A surface that mixes charged side chains, exposed backbone and hydrophobic patches poses a chemical problem: a binder must cover the greasy parts without stranding polar groups away from water. Here that surface belongs to the twitching motility protein PilT from Bacillota, and the binder is an antibody Fv. Every structure and outcome below comes from a model's prediction, not from an experiment.

Target sequence: MIKIIYGAKGSGKTKKIIEMANDSIAKELGDIVFIADTSRYIHEIKYQIRFTNTKESNIKSEDGFIGFIQGMQEANYDIRLFFIDGLARMIGKSIAEMKSCFDRLIQISNKTEATFVLTISEDYEKLPDFIKQFIDKKD

Starting design: VH: QVQLVQSGAEVKKPGASVKVSCKASGYNFILYQIHWVRQAPGQGLEWMGYIRTFSGSTKYNEKFRGKATMTSDTSASTAYMELSSLRSDDTAVYYCARLDDLLTYFDYWGQGTTVTVSS VL: DIVMTQSPSTLSASVGDRVTITCKASQDIKYVLAWYQQKPGKAPKLLISDASTLQSGVPSRFSGSGSGTEFTLTISSLQPDDFATYFCQQRRKLPYTFGQGTKLEIK

Co-folded model of the target and the binder:
Amino acid sequence: MIKIIYGAKGSGKTKKIIEMANDSIAKELGDIVFIADTSRYIHEIKYQIRFTNTKESNIKSEDGFIGFIQGMQEANYDIRLFFIDGLARMIGKSIAEMKSCFDRLIQISNKTEATFVLTISEDYEKLPDFIKQFIDKKD
Amino acid sequence: QVQLVQSGAEVKKPGASVKVSCKASGYNFILYQIHWVRQAPGQGLEWMGYIRTFSGSTKYNEKFRGKATMTSDTSASTAYMELSSLRSDDTAVYYCARLDDLLTYFDYWGQGTTVTVSS
Amino acid sequence: DIVMTQSPSTLSASVGDRVTITCKASQDIKYVLAWYQQKPGKAPKLLISDASTLQSGVPSRFSGSGSGTEFTLTISSLQPDDFATYFCQQRRKLPYTFGQGTKLEIK
Repeated sequence: MIKIIYGAKGSGKTKKIIEMANDSIAKELGDIVFIADTSRYIHEIKYQIRFTNTKESNIKSEDGFIGFIQGMQEANYDIRLFFIDGLARMIGKSIAEMKSCFDRLIQISNKTEATFVLTISEDYEKLPDFIKQFIDKKD
Repeated sequence: QVQLVQSGAEVKKPGASVKVSCKASGYNFILYQIHWVRQAPGQGLEWMGYIRTFSGSTKYNEKFRGKATMTSDTSASTAYMELSSLRSDDTAVYYCARLDDLLTYFDYWGQGTTVTVSS
Repeated sequence: DIVMTQSPSTLSASVGDRVTITCKASQDIKYVLAWYQQKPGKAPKLLISDASTLQSGVPSRFSGSGSGTEFTLTISSLQPDDFATYFCQQRRKLPYTFGQGTKLEIK
């Protein structure tokens, strides 16, 4: 499953994704990973969640990001939830330029049954169609 | 508005099969799981399992493994549950319900499908 | 499987009464409990999620409390529309399980 939290900068996306991650601990899901391009808010994330700062791991390409996801899963973790904040900043590309990366995430999600929750810094109207398929217009 | 509309009541003989449908509207079908819950006459509720509509993957309550088969058609926004080798104790109302796998509660339910198994 | 036990099984009360229904889990489910209302011939309706979170459109006379193994649904002043069967459900661990139900009847 791919889940999208969208909105312009300052719309509360980071607060929302942190809240969702912390709330997920109680539900006996598998391991939970939080991936960000900063450690600024690490103190807001509960200790049961594995936090990774991609700047410290030198992840700055789509291939590097996908390889990192697959590497964690290959290490035999029961990782069922990935929370990802700041993917566009992490890679240095707009989300619209990342269709192939999202196609690979979809393939990983289908194969492993992992859920990926991502923030995207765009208003709904500016989101590419390949992202809009994962958004509930009624919310 | 969110809606789950189930197929109509079925009367079946022992040994037959039945396929119940659950058509979703008013929301993005692939964002939610579809769960199946049964209620035998005068009885409580019993969770049967779910399908992840995005991937087609399923989880079954072990009691219903081999009895129930859950599938979905994302292009039709429809989930299905097939019950095989029907017995008289399979007589029940069968509900579909949706669930967000992050929030884990059933916020919308279908109207129910009565399956009656009689000789 | 986590066994959910409700008490009482049947409760007779009058309009305006305060009523309390309890639900006990056979093991710690933290706060991962929902309450549903079911009227005859109808699907269950979600009232309360996560032990105490009131769902949108549910009257404020309904409240939920508890954590761990003991949970309570309270209706502060019964209305005619509240006579129904109430179920608790744990969602902490598969298979999800329901309590046997509490039928709330008019006295």

Numbering runs sequentially along each chain, not by an antibody scheme. Binder residues are marked VH or VL; unmarked residues belong to the target. Each step tries one substitution in the working design, the best variant so far.

## Step 1: VH N28Y

Is VH N28Y, in CDR-H1, expected to be affinity-enhancing or affinity-reducing?

Result: Expected to be strongly reducing. VH Asn28 hydrogen-bonds to the backbone of Gln133. The tyrosine variant cannot be placed reliably, so a poor fit of the larger ring is only an inference. Asparagine stays.

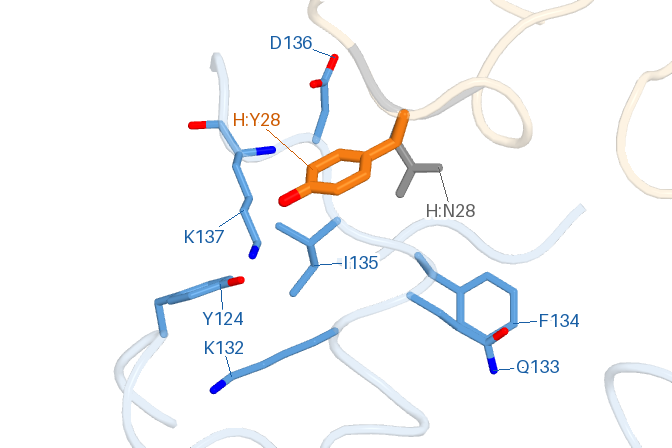
VH N28Y laid onto the earlier pose near Gln133 and Asp136, with the old side chain gray, the new one orange and target residues blue. Each close-up shows one of several predicted models, with close polar atoms joined by dashes; the discussion ignores those that don't recur across predictions.

## Step 2: VH L31T

Which better describes the CDR-H1 variant VH L31T: a stronger predicted binder than the working design, or a weaker one?

Result: A much weaker one, by prediction. VH Leu31 rests against Met1, Phe134, Ile135 and Asp136, and its backbone hydrogen-bonds to Lys3. The variant has no dependable modelled arrangement, but threonine is plausibly too short and polar to cover this patch. Leucine stays.

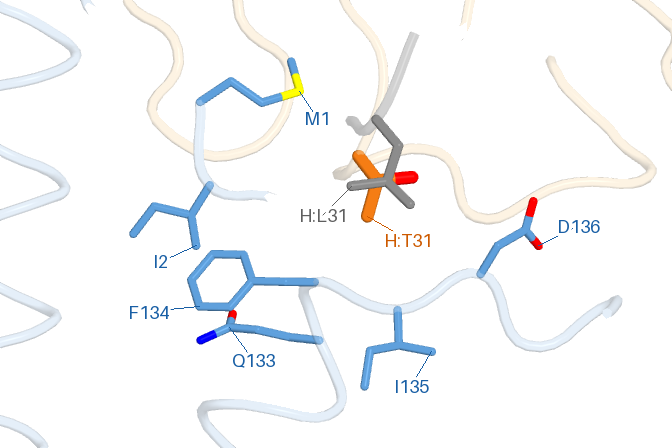
VH L31T beside Met1, Phe134, Ile135 and Asp136.

## Step 3: VH T104V

Does VH T104V, in CDR-H3, reduce the binder's predicted affinity?

Result: No, it raises it. Both side chains lie against Lys27, but valine replaces a hydroxyl with a methyl, which may better suit lysine's hydrocarbon stem. Lys27 gains contact with VL Val32 and a salt bridge to VL Asp50, while losing its hydrogen bond to the VH Leu102 backbone. Contacts from VH Arg52 and VL Lys93 also lapse. Valine is carried forward.

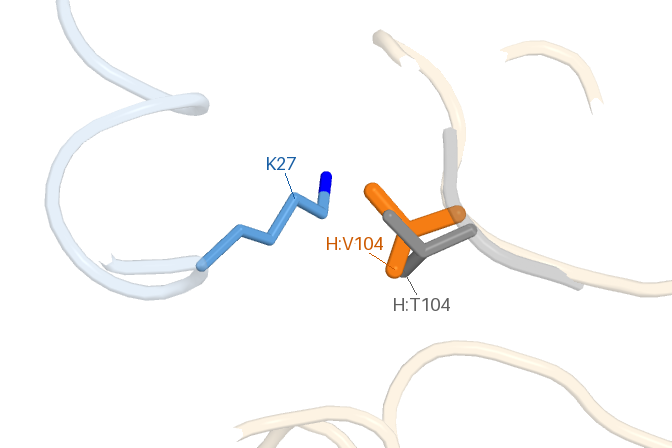
VH T104V beside Lys27.

## Step 4: VH L102Y

Should we expect VH L102Y, in CDR-H3, to enhance affinity or reduce it?

Result: Expected to reduce it. VH Leu102 sits against Lys3 and Leu81. Tyrosine keeps Lys3, leaves Leu81 and reaches Met20, Ser24 and Phe83, hydrogen-bonding to the Met20 backbone. Meanwhile VH Ile30 loses Phe134, suggesting that accommodating the ring disturbs the fit elsewhere. Leucine stays.

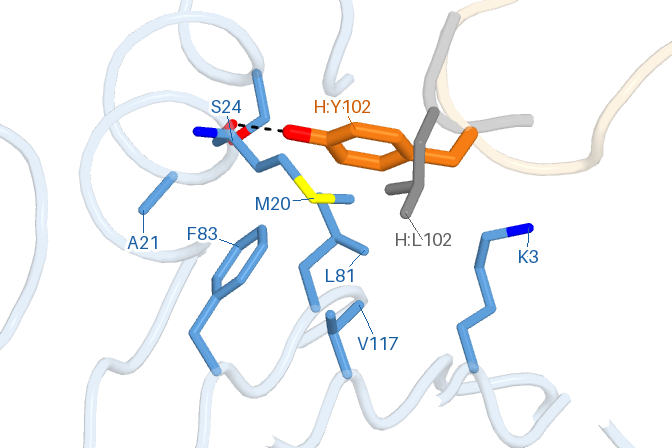
VH L102Y among Lys3, Met20, Ser24, Leu81 and Phe83.

## Step 5: VL K30V

Is the CDR-L1 variant VL K30V modelled as a stronger binder than the working design, or a weaker one?

Result: A stronger binder in the model. Both residues contact Ala26, on a target helix, and compact, nonpolar valine probably suits its methyl group better than flexible, charged lysine. Elsewhere VH Arg52 regains Glu113, while VH Leu31 loses Met1. Valine joins the working design.

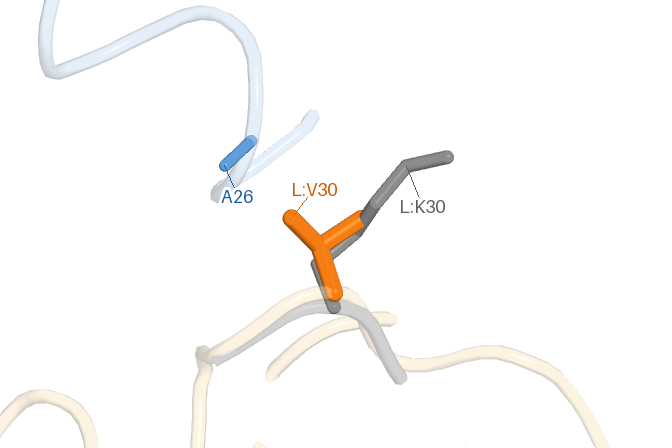
VL K30V beside Ala26.

## Step 6: VH I30H

Does VH I30H, in CDR-H1, reduce computed affinity?

Result: Yes, it reduces it. VH Ile30 leans on Phe134, whereas histidine hydrogen-bonds to the Gln133 backbone. VH Ser57 also gains a bond to Glu113. Such bonds compete with water and apparently do not repay the lost hydrophobic contact. Isoleucine stays.

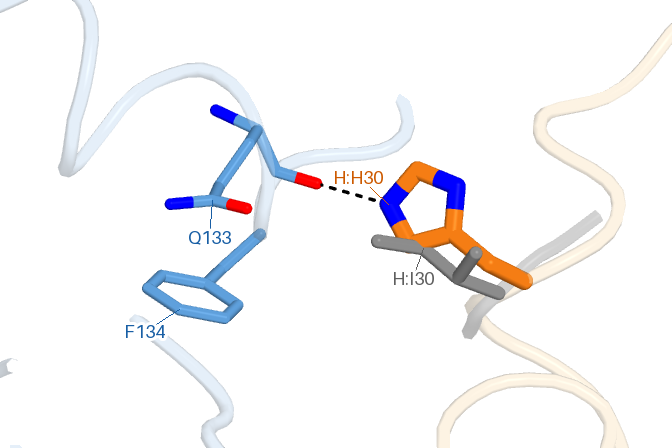
VH I30H beside Gln133 and Phe134.

## Step 7: VH Y32L

Is VH Y32L, in CDR-H1, expected to be affinity-enhancing or affinity-reducing?

Result: Expected to be reducing. VH Tyr32 hydrogen-bonds to Asp136; leucine lacks the hydroxyl and finds no lasting contact. VH Asn28 also loses a bond to the Ile135 backbone, so the tyrosine may help position this loop. It is retained.

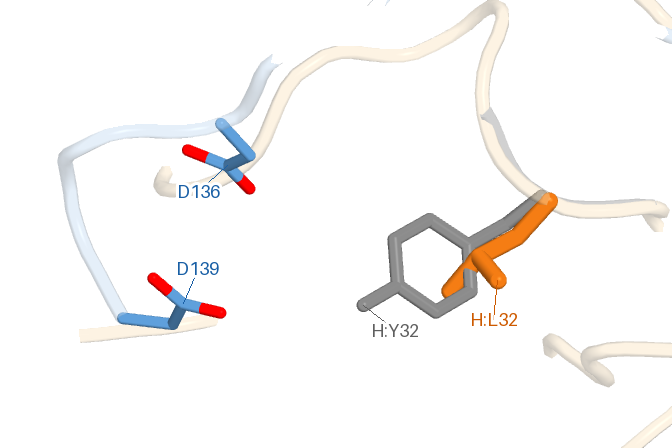
VH Y32L near Asp136 and Asp139.

## Step 8: VH Q33D

Which better describes the CDR-H1 variant VH Q33D: a stronger predicted binder, or a weaker one?

Result: Neither; it is predicted to bind about equivalently. VH Gln33 has no stable target contact, and aspartate only grazes Met1. VH Arg52 exchanges packing against Glu113 for Met1, VH Phe54 reaches Ile2, and the VH Leu31 backbone bonds to Lys3. These shifts bring no clear net gain, and glutamine stays.

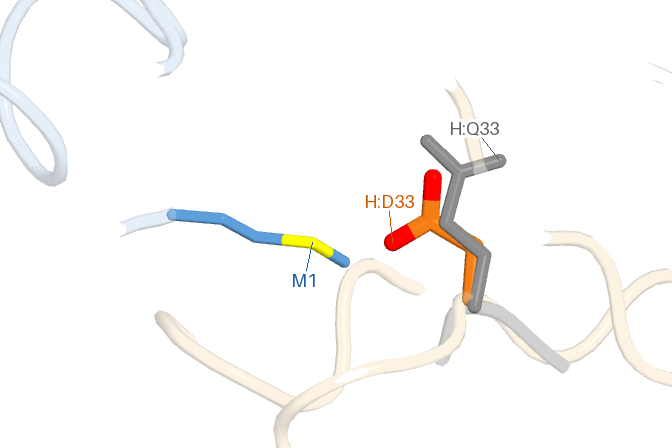
VH Q33D near Met1.

## Step 9: VH S55R

Does VH S55R, in CDR-H2, reduce predicted affinity?

Result: Yes, it reduces it sharply. Serine and arginine both contact Asn110. VH Ser57 gains a bond to Glu113, while VH Asp101 loses its salt bridge to Lys3. Arginine's bulk or charge may be unwelcome, though the contacts do not explain so large a drop. Serine stays.

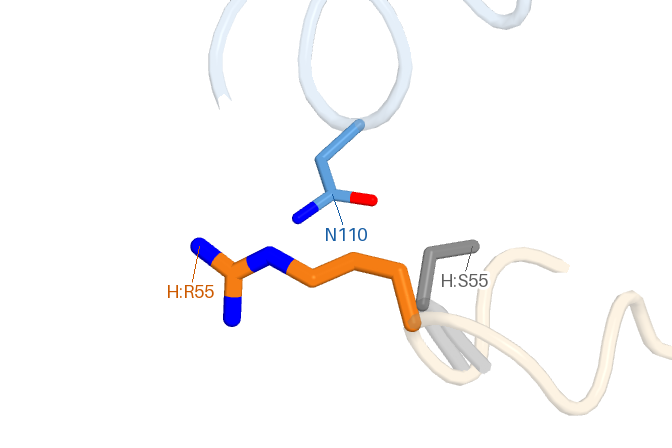
VH S55R beside Asn110.

## Step 10: VH D101V

Should we expect VH D101V, in CDR-H3, to enhance affinity or reduce it?

Result: Expected to do neither. VH Asp101 forms a salt bridge with Lys3 and a hydrogen bond with Thr115; valine merely brushes these and Met1. New bonds from VH Arg52 and VH Ser57 to Glu113 may compensate, or aspartate's bonds may only just repay the cost of shedding its water. Aspartate stays.

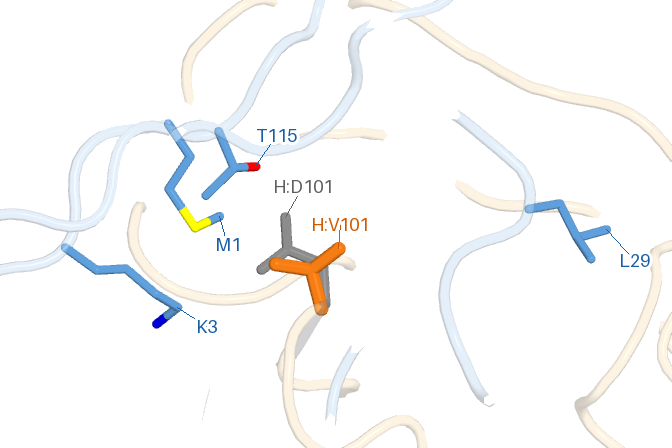
VH D101V near Met1, Lys3 and Thr115.

## Step 11: VH T58E

Is the CDR-H2 variant VH T58E modelled as a stronger binder, or a weaker one?

Result: Neither; modelled binding is about equal. Neither side chain engages the target consistently, which probably explains why the added charge matters little. VH Ser57 gains its bond to Glu113 without evident benefit. Threonine stays.

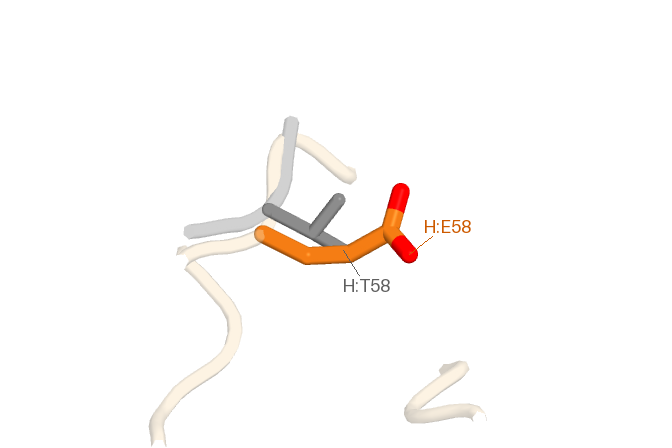
VH T58E, with no target residue close enough to draw.

## Step 12: VL D50E

Does VL D50E, in CDR-L2, reduce computed affinity?

Result: Yes, it reduces it. Both acids form a salt bridge with Lys27, so the contacts alone give no explanation. Glutamate's extra methylene may make the same bridge more strained or costlier to hold still. Aspartate stays.

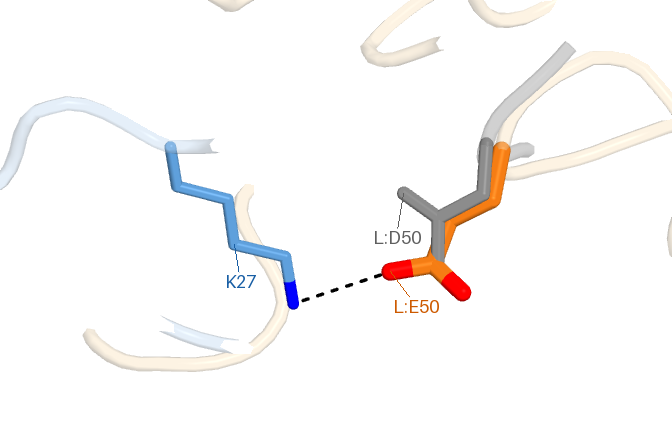
VL D50E beside Lys27.

## Step 13: VL R91L

Is VL R91L, in CDR-L3, expected to be affinity-enhancing or affinity-reducing?

Result: Expected to be enhancing. VL Arg91 makes no persistent target contact, and leucine only skims Lys27. The VH Leu103 backbone now hydrogen-bonds to Lys27, and VH Ser57 replaces VH Arg52 at Glu113. Removing a positive charge near Lys27 plausibly relieves repulsion. Leucine is carried forward.

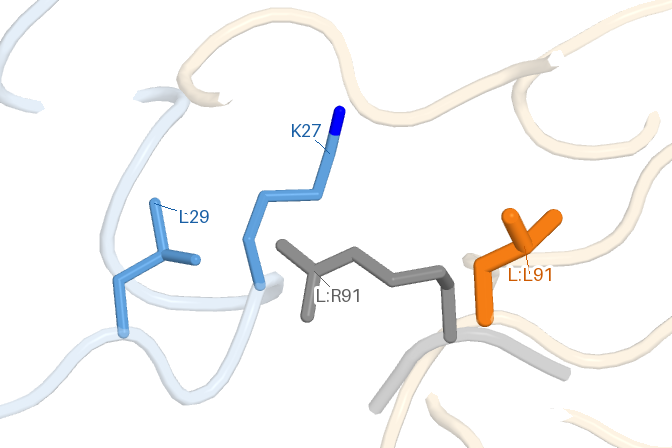
VL R91L near Lys27 and Leu29.

## Step 14: VL L91T

Which better describes VL L91T: a stronger predicted binder than the working design, or a weaker one?

Result: Neither; it is predicted to bind about as well. Threonine, like leucine, hardly reaches Lys27. This suggests that the previous gain owes more to removing arginine than to adding leucine. The working design keeps leucine.

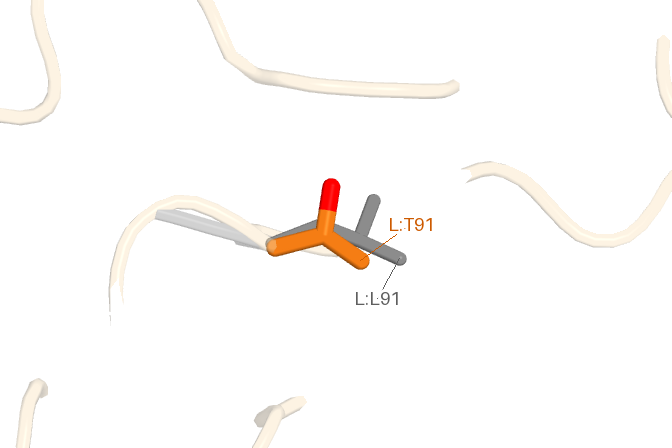
VL L91T, with no target residue close enough to draw.

## Step 15: VH S55R

With VL Leu91 in place, does VH S55R reduce predicted affinity?

Result: Yes, it reduces it, though less severely than in step 9. The Asn110 contact persists and no others change. The salt bridge lost in step 9 is therefore unlikely to be the whole explanation, and arginine itself seems a poor fit. Serine stays.

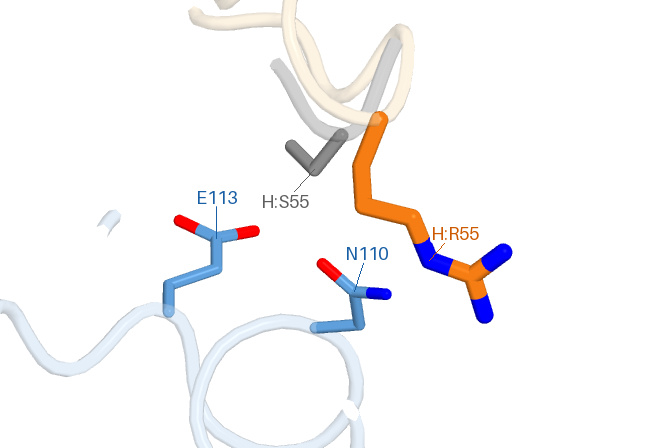
VH S55R near Asn110 and Glu113.

## Step 16: VH L102W

Should we expect VH L102W, in CDR-H3, to enhance affinity or reduce it?

Result: Expected to reduce it greatly. Tryptophan keeps leucine's contacts with Lys3 and Leu81 and adds Met20, Ser24 and Phe83. Although VL Lys93 gains Leu29, VH Asp101 loses Thr115 and VL Arg92 loses its packing and salt bridge with Glu28. As with tyrosine, a large ring appears to unsettle other contacts. Leucine stays.

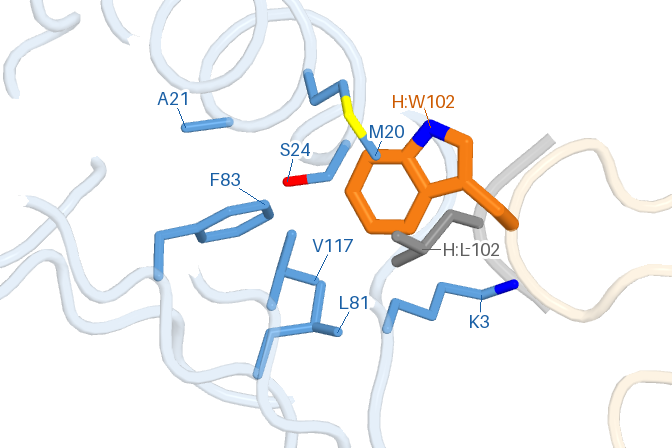
VH L102W among Lys3, Met20, Ser24, Leu81 and Phe83.

## Step 17: VH Q33D

With VL Leu91 in place, is VH Q33D modelled as a stronger binder, or a weaker one?

Result: A stronger binder in the model. Aspartate again just reaches Met1, where glutamine has no lasting contact. VH Arg52 gains Met1 and a bond to the Glu113 backbone, and VH Phe54 gains Ile2, while VH Ile30 loses Phe134 and VL Arg92 loses Glu28. Aspartate may help orient VH Arg52. Only VL R91L separates this background from that of step 8, but the contacts do not show why the outcomes differ. Aspartate is kept.

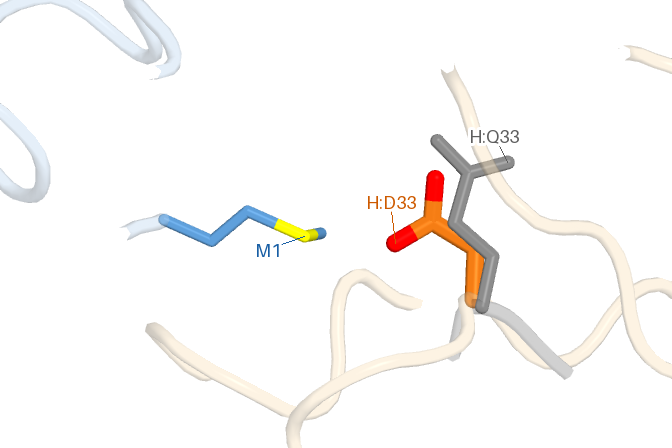
VH Q33D near Met1.

## The resulting design

The best design combines VH Q33D/T104V with VL K30V/R91L and is predicted to bind far better than the start, with a confidently modelled interface.

Final sequence: VH: QVQLVQSGAEVKKPGASVKVSCKASGYNFILYDIHWVRQAPGQGLEWMGYIRTFSGSTKYNEKFRGKATMTSDTSASTAYMELSSLRSDDTAVYYCARLDDLLVYFDYWGQGTTVTVSS VL: DIVMTQSPSTLSASVGDRVTITCKASQDIVYVLAWYQQKPGKAPKLLISDASTLQSGVPSRFSGSGSGTEFTLTISSLQPDDFATYFCQQLRKLPYTFGQGTKLEIK

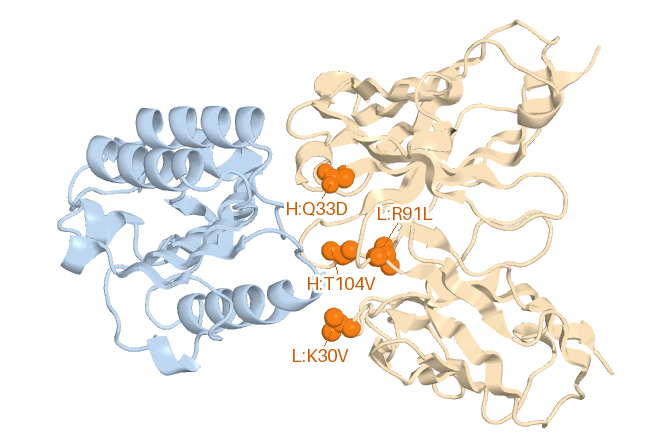
The whole final complex, with the target pale blue, the binder pale orange and side chains that differ from the start as orange spheres.

## What this target wants

The predictions favor hydrophobic cover around Phe134, supplied by VH Leu31 and VH Phe54, bordered by VH Asn28 bonding to exposed backbone. They also prefer VH Ile30 to histidine and VH Tyr32 to leucine, although neither is a steady contact in the final model. Near Lys3, they favor medium-sized VH Leu102. VH Asp100 and VH Asp101 both pair with that lysine, though valine can replace the latter with little predicted change.

At Ala26 and Lys27, the predictions favor compact nonpolar side chains, VL Val30 and VH Val104, together with the short acid VL Asp50 and an uncharged residue at VL position 91. VH Asp33 helps in the background carrying VL Leu91.

They disfavor tyrosine at VH 28, threonine at VH 31, large aromatics at VH 102, arginine at VH 55 or VL 91, and a longer acid at VL 50. Matching size and charge to each patch appears to serve predicted binding better than simply touching more of the target.